# Designing a minibinder for a nitroreductase domain-containing protein

The target was a nitroreductase domain-containing protein from Ustilaginales.

Target sequence: MSLPQATQTFLSQLAVRRSTYTLAKTSAILSADQIHTILSTVLRVSPSSFNSKSPRLVLLLGAEHDEYWSSTVPTALTAAIKSNGGDDKAVAGAVGRLEMFKPAVGTVLFFESGAVVKTQQDNIPQYAANFPTWSEHASAIAQTNAWVALTNAGYGANLQHYGNLTESKLKEKFSLPEDWKFKAELVFGAKTDEPKPKEYDEEQENKDRLKVFGA

Starting binder sequence: SEYIVLLEAKKKDNPDEEIYFVYIVDADDYEKMKDLDDYSDIYKKFSHDPDDADDYDFDGAEVIKLNN

All structures and effects on binding described here were predicted by computer, and none was measured.

## Strand 3 and the loop around position 49

In the starting binder, the first template, I64N was predicted to reduce binding sharply. Ile64, on the binder's third strand, had rested against target Ile81, Asn84 and Gly86, at the end of a helix. With asparagine there, the complex could not be modelled reliably. Asparagine is similar in size to isoleucine but polar, so the likely cause was the loss of a hydrophobic surface to set against Ile81. The change was discarded.

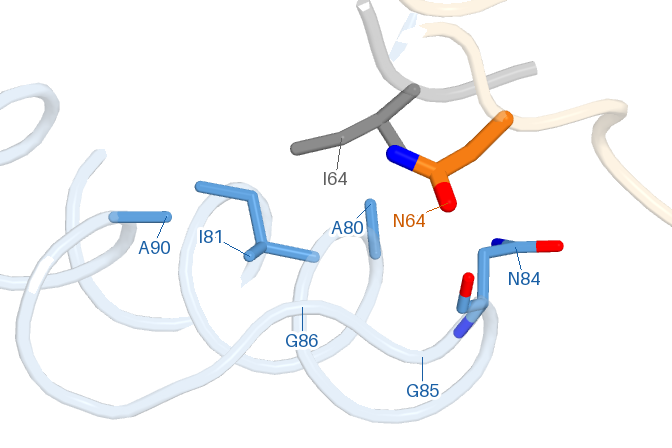
The I64N change near target Ile81, Asn84 and Gly86, with the old side chain in gray, the new one in orange and target residues in blue. Each close-up shows one of several predicted models, with close polar atoms joined by dashes; the text goes by what most predictions agree on, which may be fewer bonds.

Predicted affinity following E2L, Y20W and D49E together turned out essentially unchanged. Binder Leu2 lay against target Asn164 in place of Glu2's hydrogen bond, while Trp20 kept the tyrosine's contact with target Gly93 and also reached Lys89. In the binder's loop, Glu49 retained the salt bridge to target Arg17 and the hydrogen bonds to Ser19, but let go of Arg18. Binder Asp51 also lost Arg18, Leu6 lost target Ala94, and His48 lost target Trp147. Gains and losses may have cancelled, and the starting design remained the template.

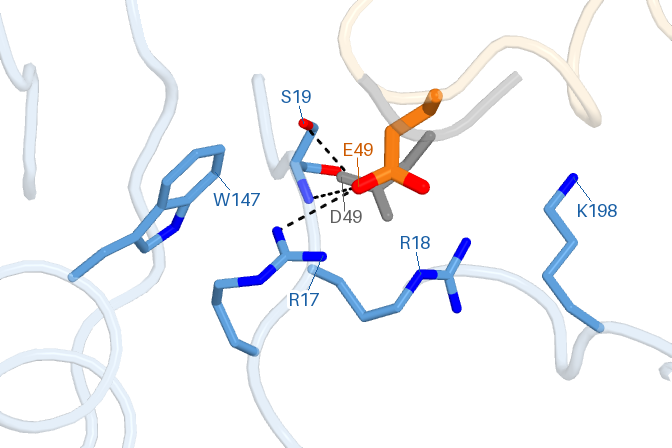
The D49E change beside target Arg17, Arg18, Ser19 and Lys198.

For this binder, H48D with D49E was predicted to help binding. Binder His48 had leaned on target Trp147 and Leu159, whereas Asp48 only grazed them and Ser19. Glu49, one methylene longer than aspartate, kept the salt bridges to target Arg17 and Arg18 and the hydrogen bonds to Ser19, and added a bridge to Lys198. Extra negative charge and a longer reach plausibly suited this basic patch. Neither change was tested alone, so the credit belonged to the pair, and this variant became the template.

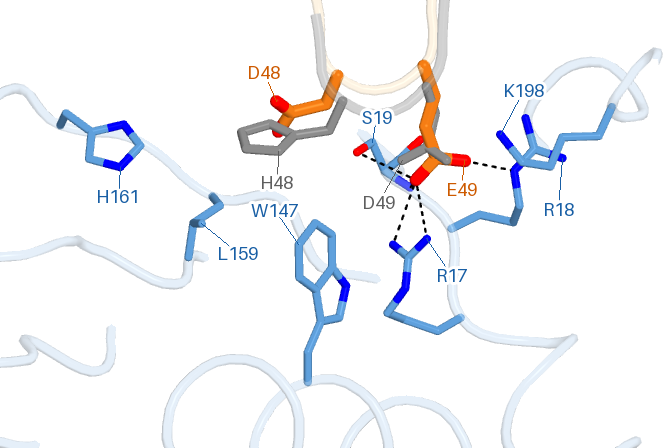
The H48D and D49E changes among target Arg17, Arg18, Ser19, Trp147, Leu159 and Lys198.

## The rim of the binder's sheet

In the new template, E2L alone reduced predicted binding. Both glutamate and leucine at this first-strand position made only glancing contact with target Asn164, and binder Leu66 actually gained a contact with target Asn84. The contacts therefore did not explain the decline. Glu2 was kept.

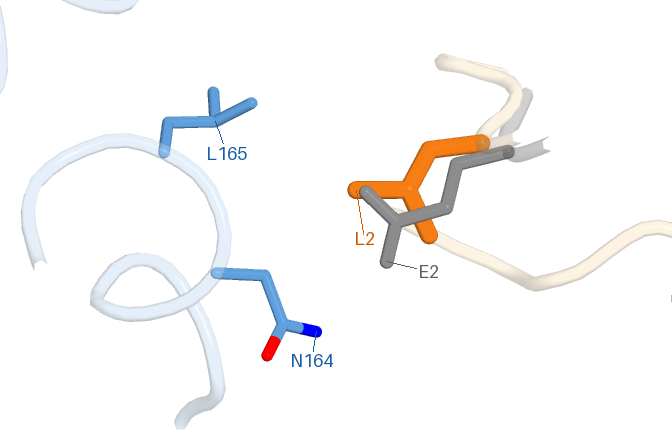
The E2L change near target Asn164 and Leu165.

Computed affinity following Y20W, A61V and E62R came out about the same. Binder Trp20 spread across target Lys89, Ala90 and Gly93, while position 61 stayed out of contact. Glu62 had sat near the similarly charged target Asp87; Arg62 formed a salt bridge with it, but came close to the positive Lys89. Elsewhere, binder Asp48 and Asn67 gained hydrogen bonds to target Ser19 and Asn84, respectively, while Glu49 lost its bridge to Arg17 and Asp51 its bridge to Arg18. The new interactions seemed to be offset, and the template was retained.

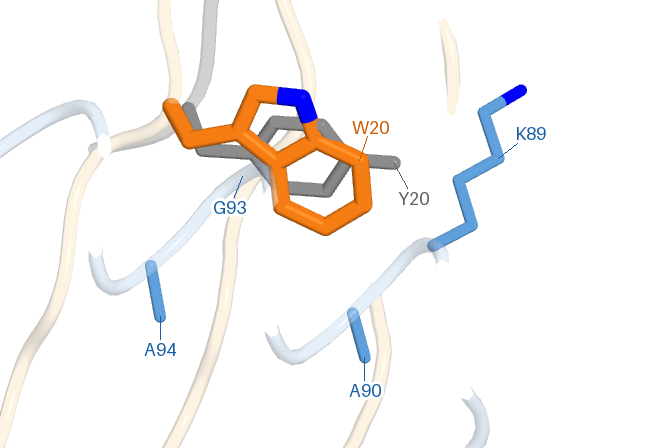
The Y20W change beside target Lys89, Ala90, Gly93 and Ala94.

The combination of E62P and I64D was predicted to hinder binding severely. No dependable binding mode emerged. Proline removed the repulsion between binder Glu62 and target Asp87, but it lacks a backbone NH and tends to disrupt strands. Aspartate put a charge where Ile64 had met target Ile81. The effect of I64N made position 64 a likely culprit, though either change could have contributed, and both were dropped.

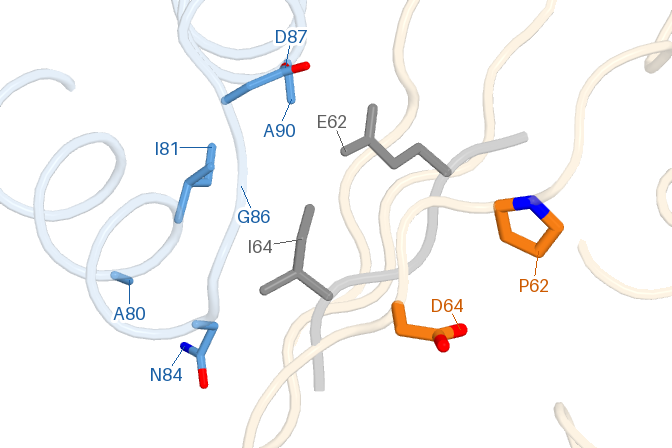
The E62P and I64D changes near target Ile81, Asn84, Gly86 and Asp87.

In this binder, E8I boosted predicted binding. Neither residue at this first-strand position touched the target consistently. At a distance from the change, binder Ser1 gained a hydrogen bond to target Asn164, and Leu66 lost contact with target Ala80. Isoleucine favors β-strands and may have steadied the sheet, but the contacts offered no direct explanation. The variant became the template, carrying E8I, H48D and D49E.

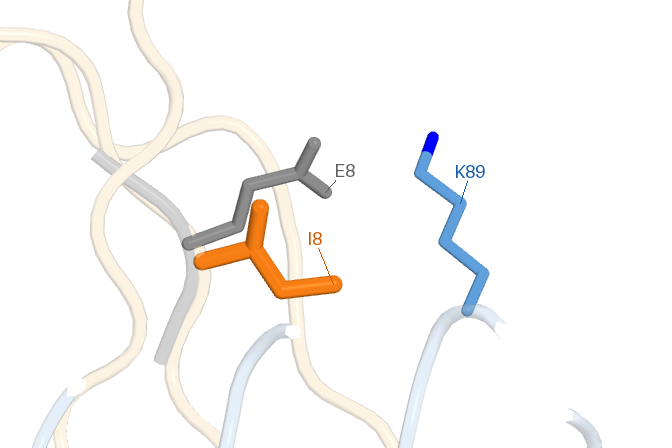
The E8I change, shown with target Lys89.

## Strand 2 and its surroundings

Modelled affinity following Y20A, V22F and E62Q turned out far lower. The binder could no longer be placed on the target with confidence. Alanine removed the ring with which binder Tyr20 had covered target Gly93, and glutamine neutralized the charge near target Asp87. Phenylalanine brought a large ring into the space that Val22 had occupied among target Ala94, Arg97 and Tyr162. Crowding at 22 and lost coverage at 20 were both plausible causes, and the template stayed as it was.

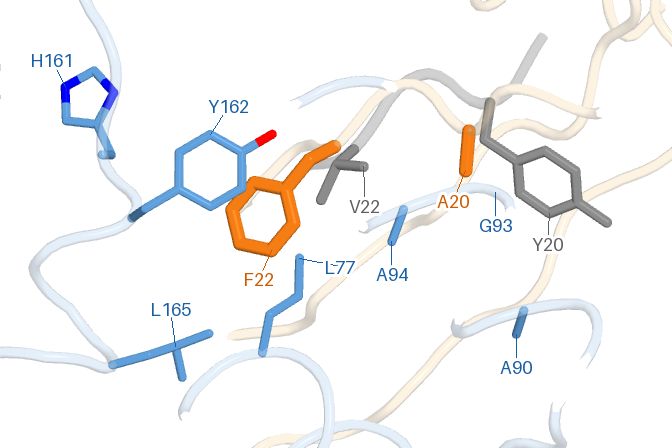
The Y20A and V22F changes near target Gly93, Ala94 and Tyr162.

For this binder, Y20I, V22T and I64L together were predicted to hinder binding greatly. Binder Ile20 touched target Ala90, Gly93 and Ala94, and Leu64 kept Ile81 and Asn84 while reaching Gly86. Thr22, however, held only target Tyr162, losing Ala94 and Arg97. The first strand's contacts also shifted: binder Leu6 left target Ala90 and Ala94 for Ile81, and Ile4 met Ala80. Threonine has valine's shape with a hydroxyl in place of one methyl, which may have suited this largely nonpolar site poorly, although its share of the loss could not be separated. None of the changes was kept.

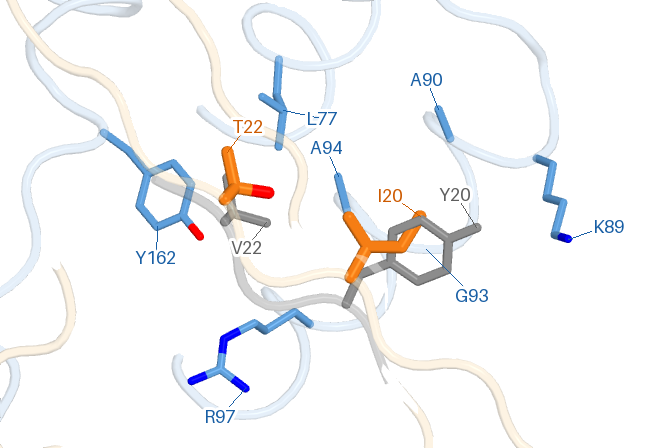
The Y20I and V22T changes against target Ala90, Gly93, Ala94, Arg97 and Tyr162.

Introducing F21W, V22L and I64R strongly reduced predicted binding. The prediction again gave no trustworthy arrangement of the two proteins. Tryptophan enlarged the ring that had lain against target Arg97, leucine altered the size and branching at binder position 22, and arginine placed a long, charged side chain opposite target Ile81. Any of these could have spoiled the fit, so the variant convicted no single change. The template was retained.

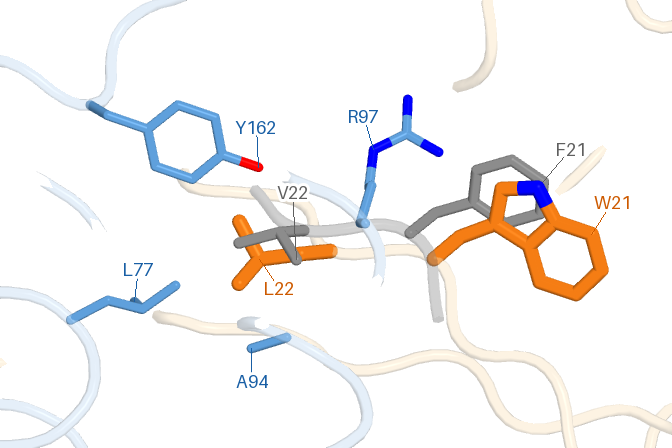
The F21W and V22L changes near target Ala94, Arg97 and Tyr162.

Predicted affinity following Y20W alone proved about equal to the template's. Binder Tyr20 had contacted target Gly93, and the larger indole extended to Lys89 and Ala90 as well. Glycine leaves a flat patch on a helix, which either ring could presumably cover. The broader contact brought no evident benefit, and Tyr20 stayed.

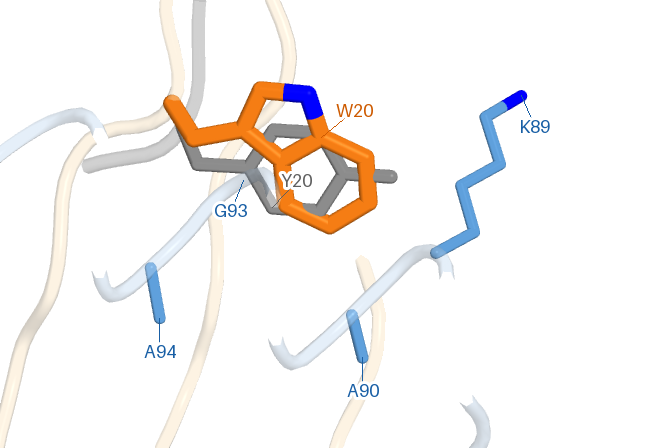
The Y20W change over target Lys89, Ala90, Gly93 and Ala94.

The pair S1K and I19P was predicted to hinder binding. Binder Lys1 lay against target Asn164 without the hydrogen bond that serine had made. On the second strand, Pro19 lost Ile19's faint contact with target Arg97. The missing hydrogen bond may have mattered, or proline may have distorted the strand leading into Tyr20, Phe21 and Val22. Both changes were discarded.

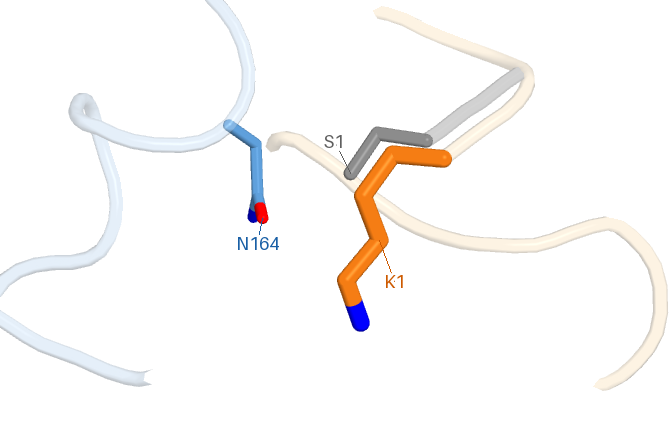
The S1K change beside target Asn164.

In this binder, V22A reduced predicted binding drastically. Ala22 still touched target Tyr162 but no longer reached Ala94 or Arg97, the same contacts that threonine had lost. Because this change came alone, it showed how much depended on binder Val22, whose two methyl groups apparently filled the space between these target residues. Valine remained in the template.

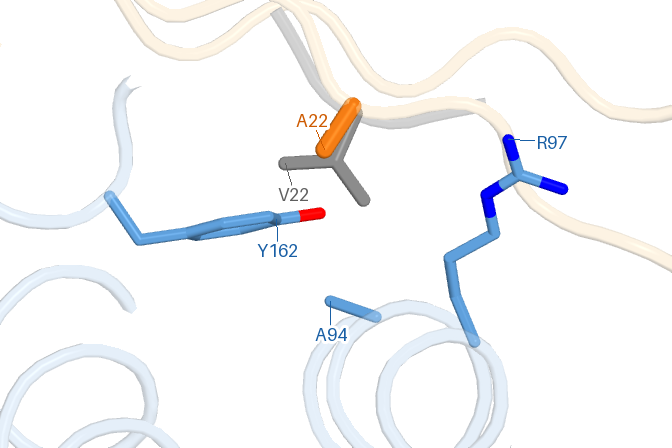
The V22A change among target Ala94, Arg97 and Tyr162.

## Peripheral positions

Computed affinity following E62R alone was effectively unchanged. Binder Arg62 replaced the repulsion from target Asp87 with a salt bridge, which might have looked like an obvious gain. Charges at the edge of an interface are often screened by water, however, and fixing a flexible arginine in place has a cost, which could explain the lack of effect. Glu62 was kept.

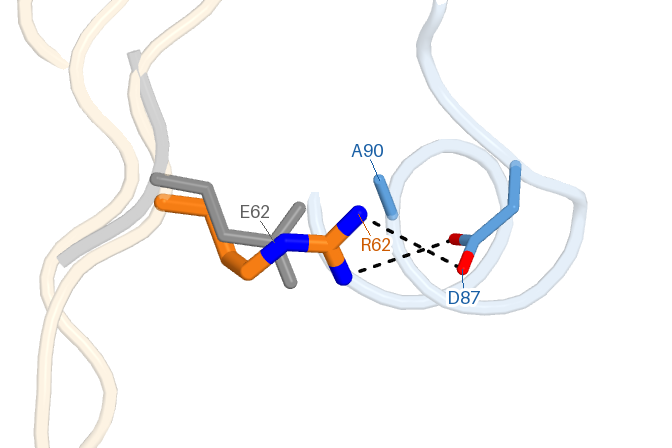
The E62R change near target Asp87 and Ala90.

For this binder, E2L, V25I and F46L together were predicted to help binding. Binder Leu2 only brushed target Asn164, and neither position 25, on the second strand, nor position 46, on the second helix, made lasting contact with the target. Binder Leu66 gained contacts with target Ala80 and Asn84, while Ser1 lost its hydrogen bond to Asn164 and Leu6 lost Ala94. Since E2L alone had been unfavorable in an earlier template, the other changes may have adjusted the binder's internal packing, but the contacts did not settle the cause. All three were carried into the template.

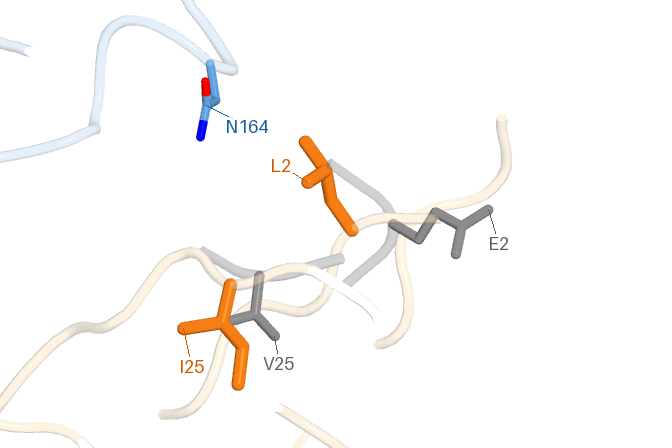
The E2L and V25I changes, shown with target Asn164.

In that template, F21L did not appreciably alter predicted binding. Binder Phe21 had rested against target Arg97, whereas leucine only skimmed it. An aromatic ring can pair well with arginine, but this contact apparently contributed little. Phe21 was retained.

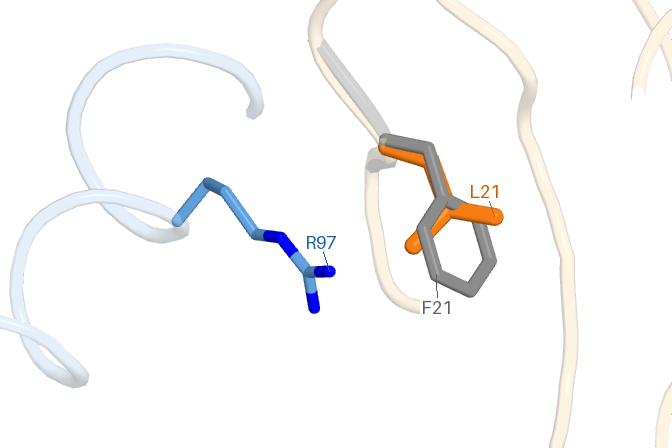
The F21L change beside target Arg97.

## What the target wants from a binder

The best design carried E2L, E8I, V25I, F46L, H48D and D49E. It was predicted to bind far better than the starting design, with a confidently modelled interface.

Final binder sequence: SLYIVLLIAKKKDNPDEEIYFVYIIDADDYEKMKDLDDYSDIYKKLSDEPDDADDYDFDGAEVIKLNN

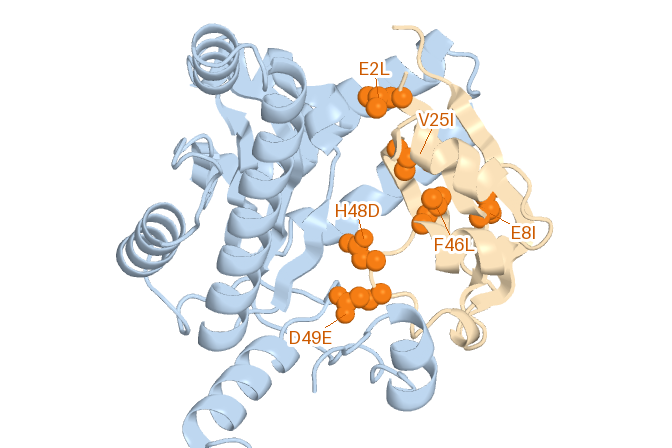
The final complex, with the target in pale blue, the binder in pale orange and the side chains that differ from the start as orange spheres.

The predictions favored a hydrophobic sheet face laid against the target's helices. Its clearest requirements were a small, branched, nonpolar valine at binder position 22, meeting target Ala94, Arg97 and Tyr162, and isoleucine at 64, meeting Ile81 and Asn84. Every variant that altered either position was predicted to bind far worse, although only V22A and I64N were tested alone. Binder Leu6, Ile24 and Leu66 extended this face, and Asn67 hydrogen-bonded to target Asn84.

The predictions also favored an acidic loop opposite the target's basic patch. Binder Glu49, introduced with Asp48, engaged target Arg17, Arg18, Ser19 and Lys198, while Asp51 bridged to Arg18 and Asp55 to Lys196.

The rim was more permissive in the models, accepting tyrosine or tryptophan at binder position 20, phenylalanine or leucine at 21, and glutamate or arginine at 62. Changes away from direct contact, such as E8I, were worth exploring. The predictions argued against shrinking Val22 or making position 64 polar and, less directly, against bulk or polarity at 22 and proline in the strands.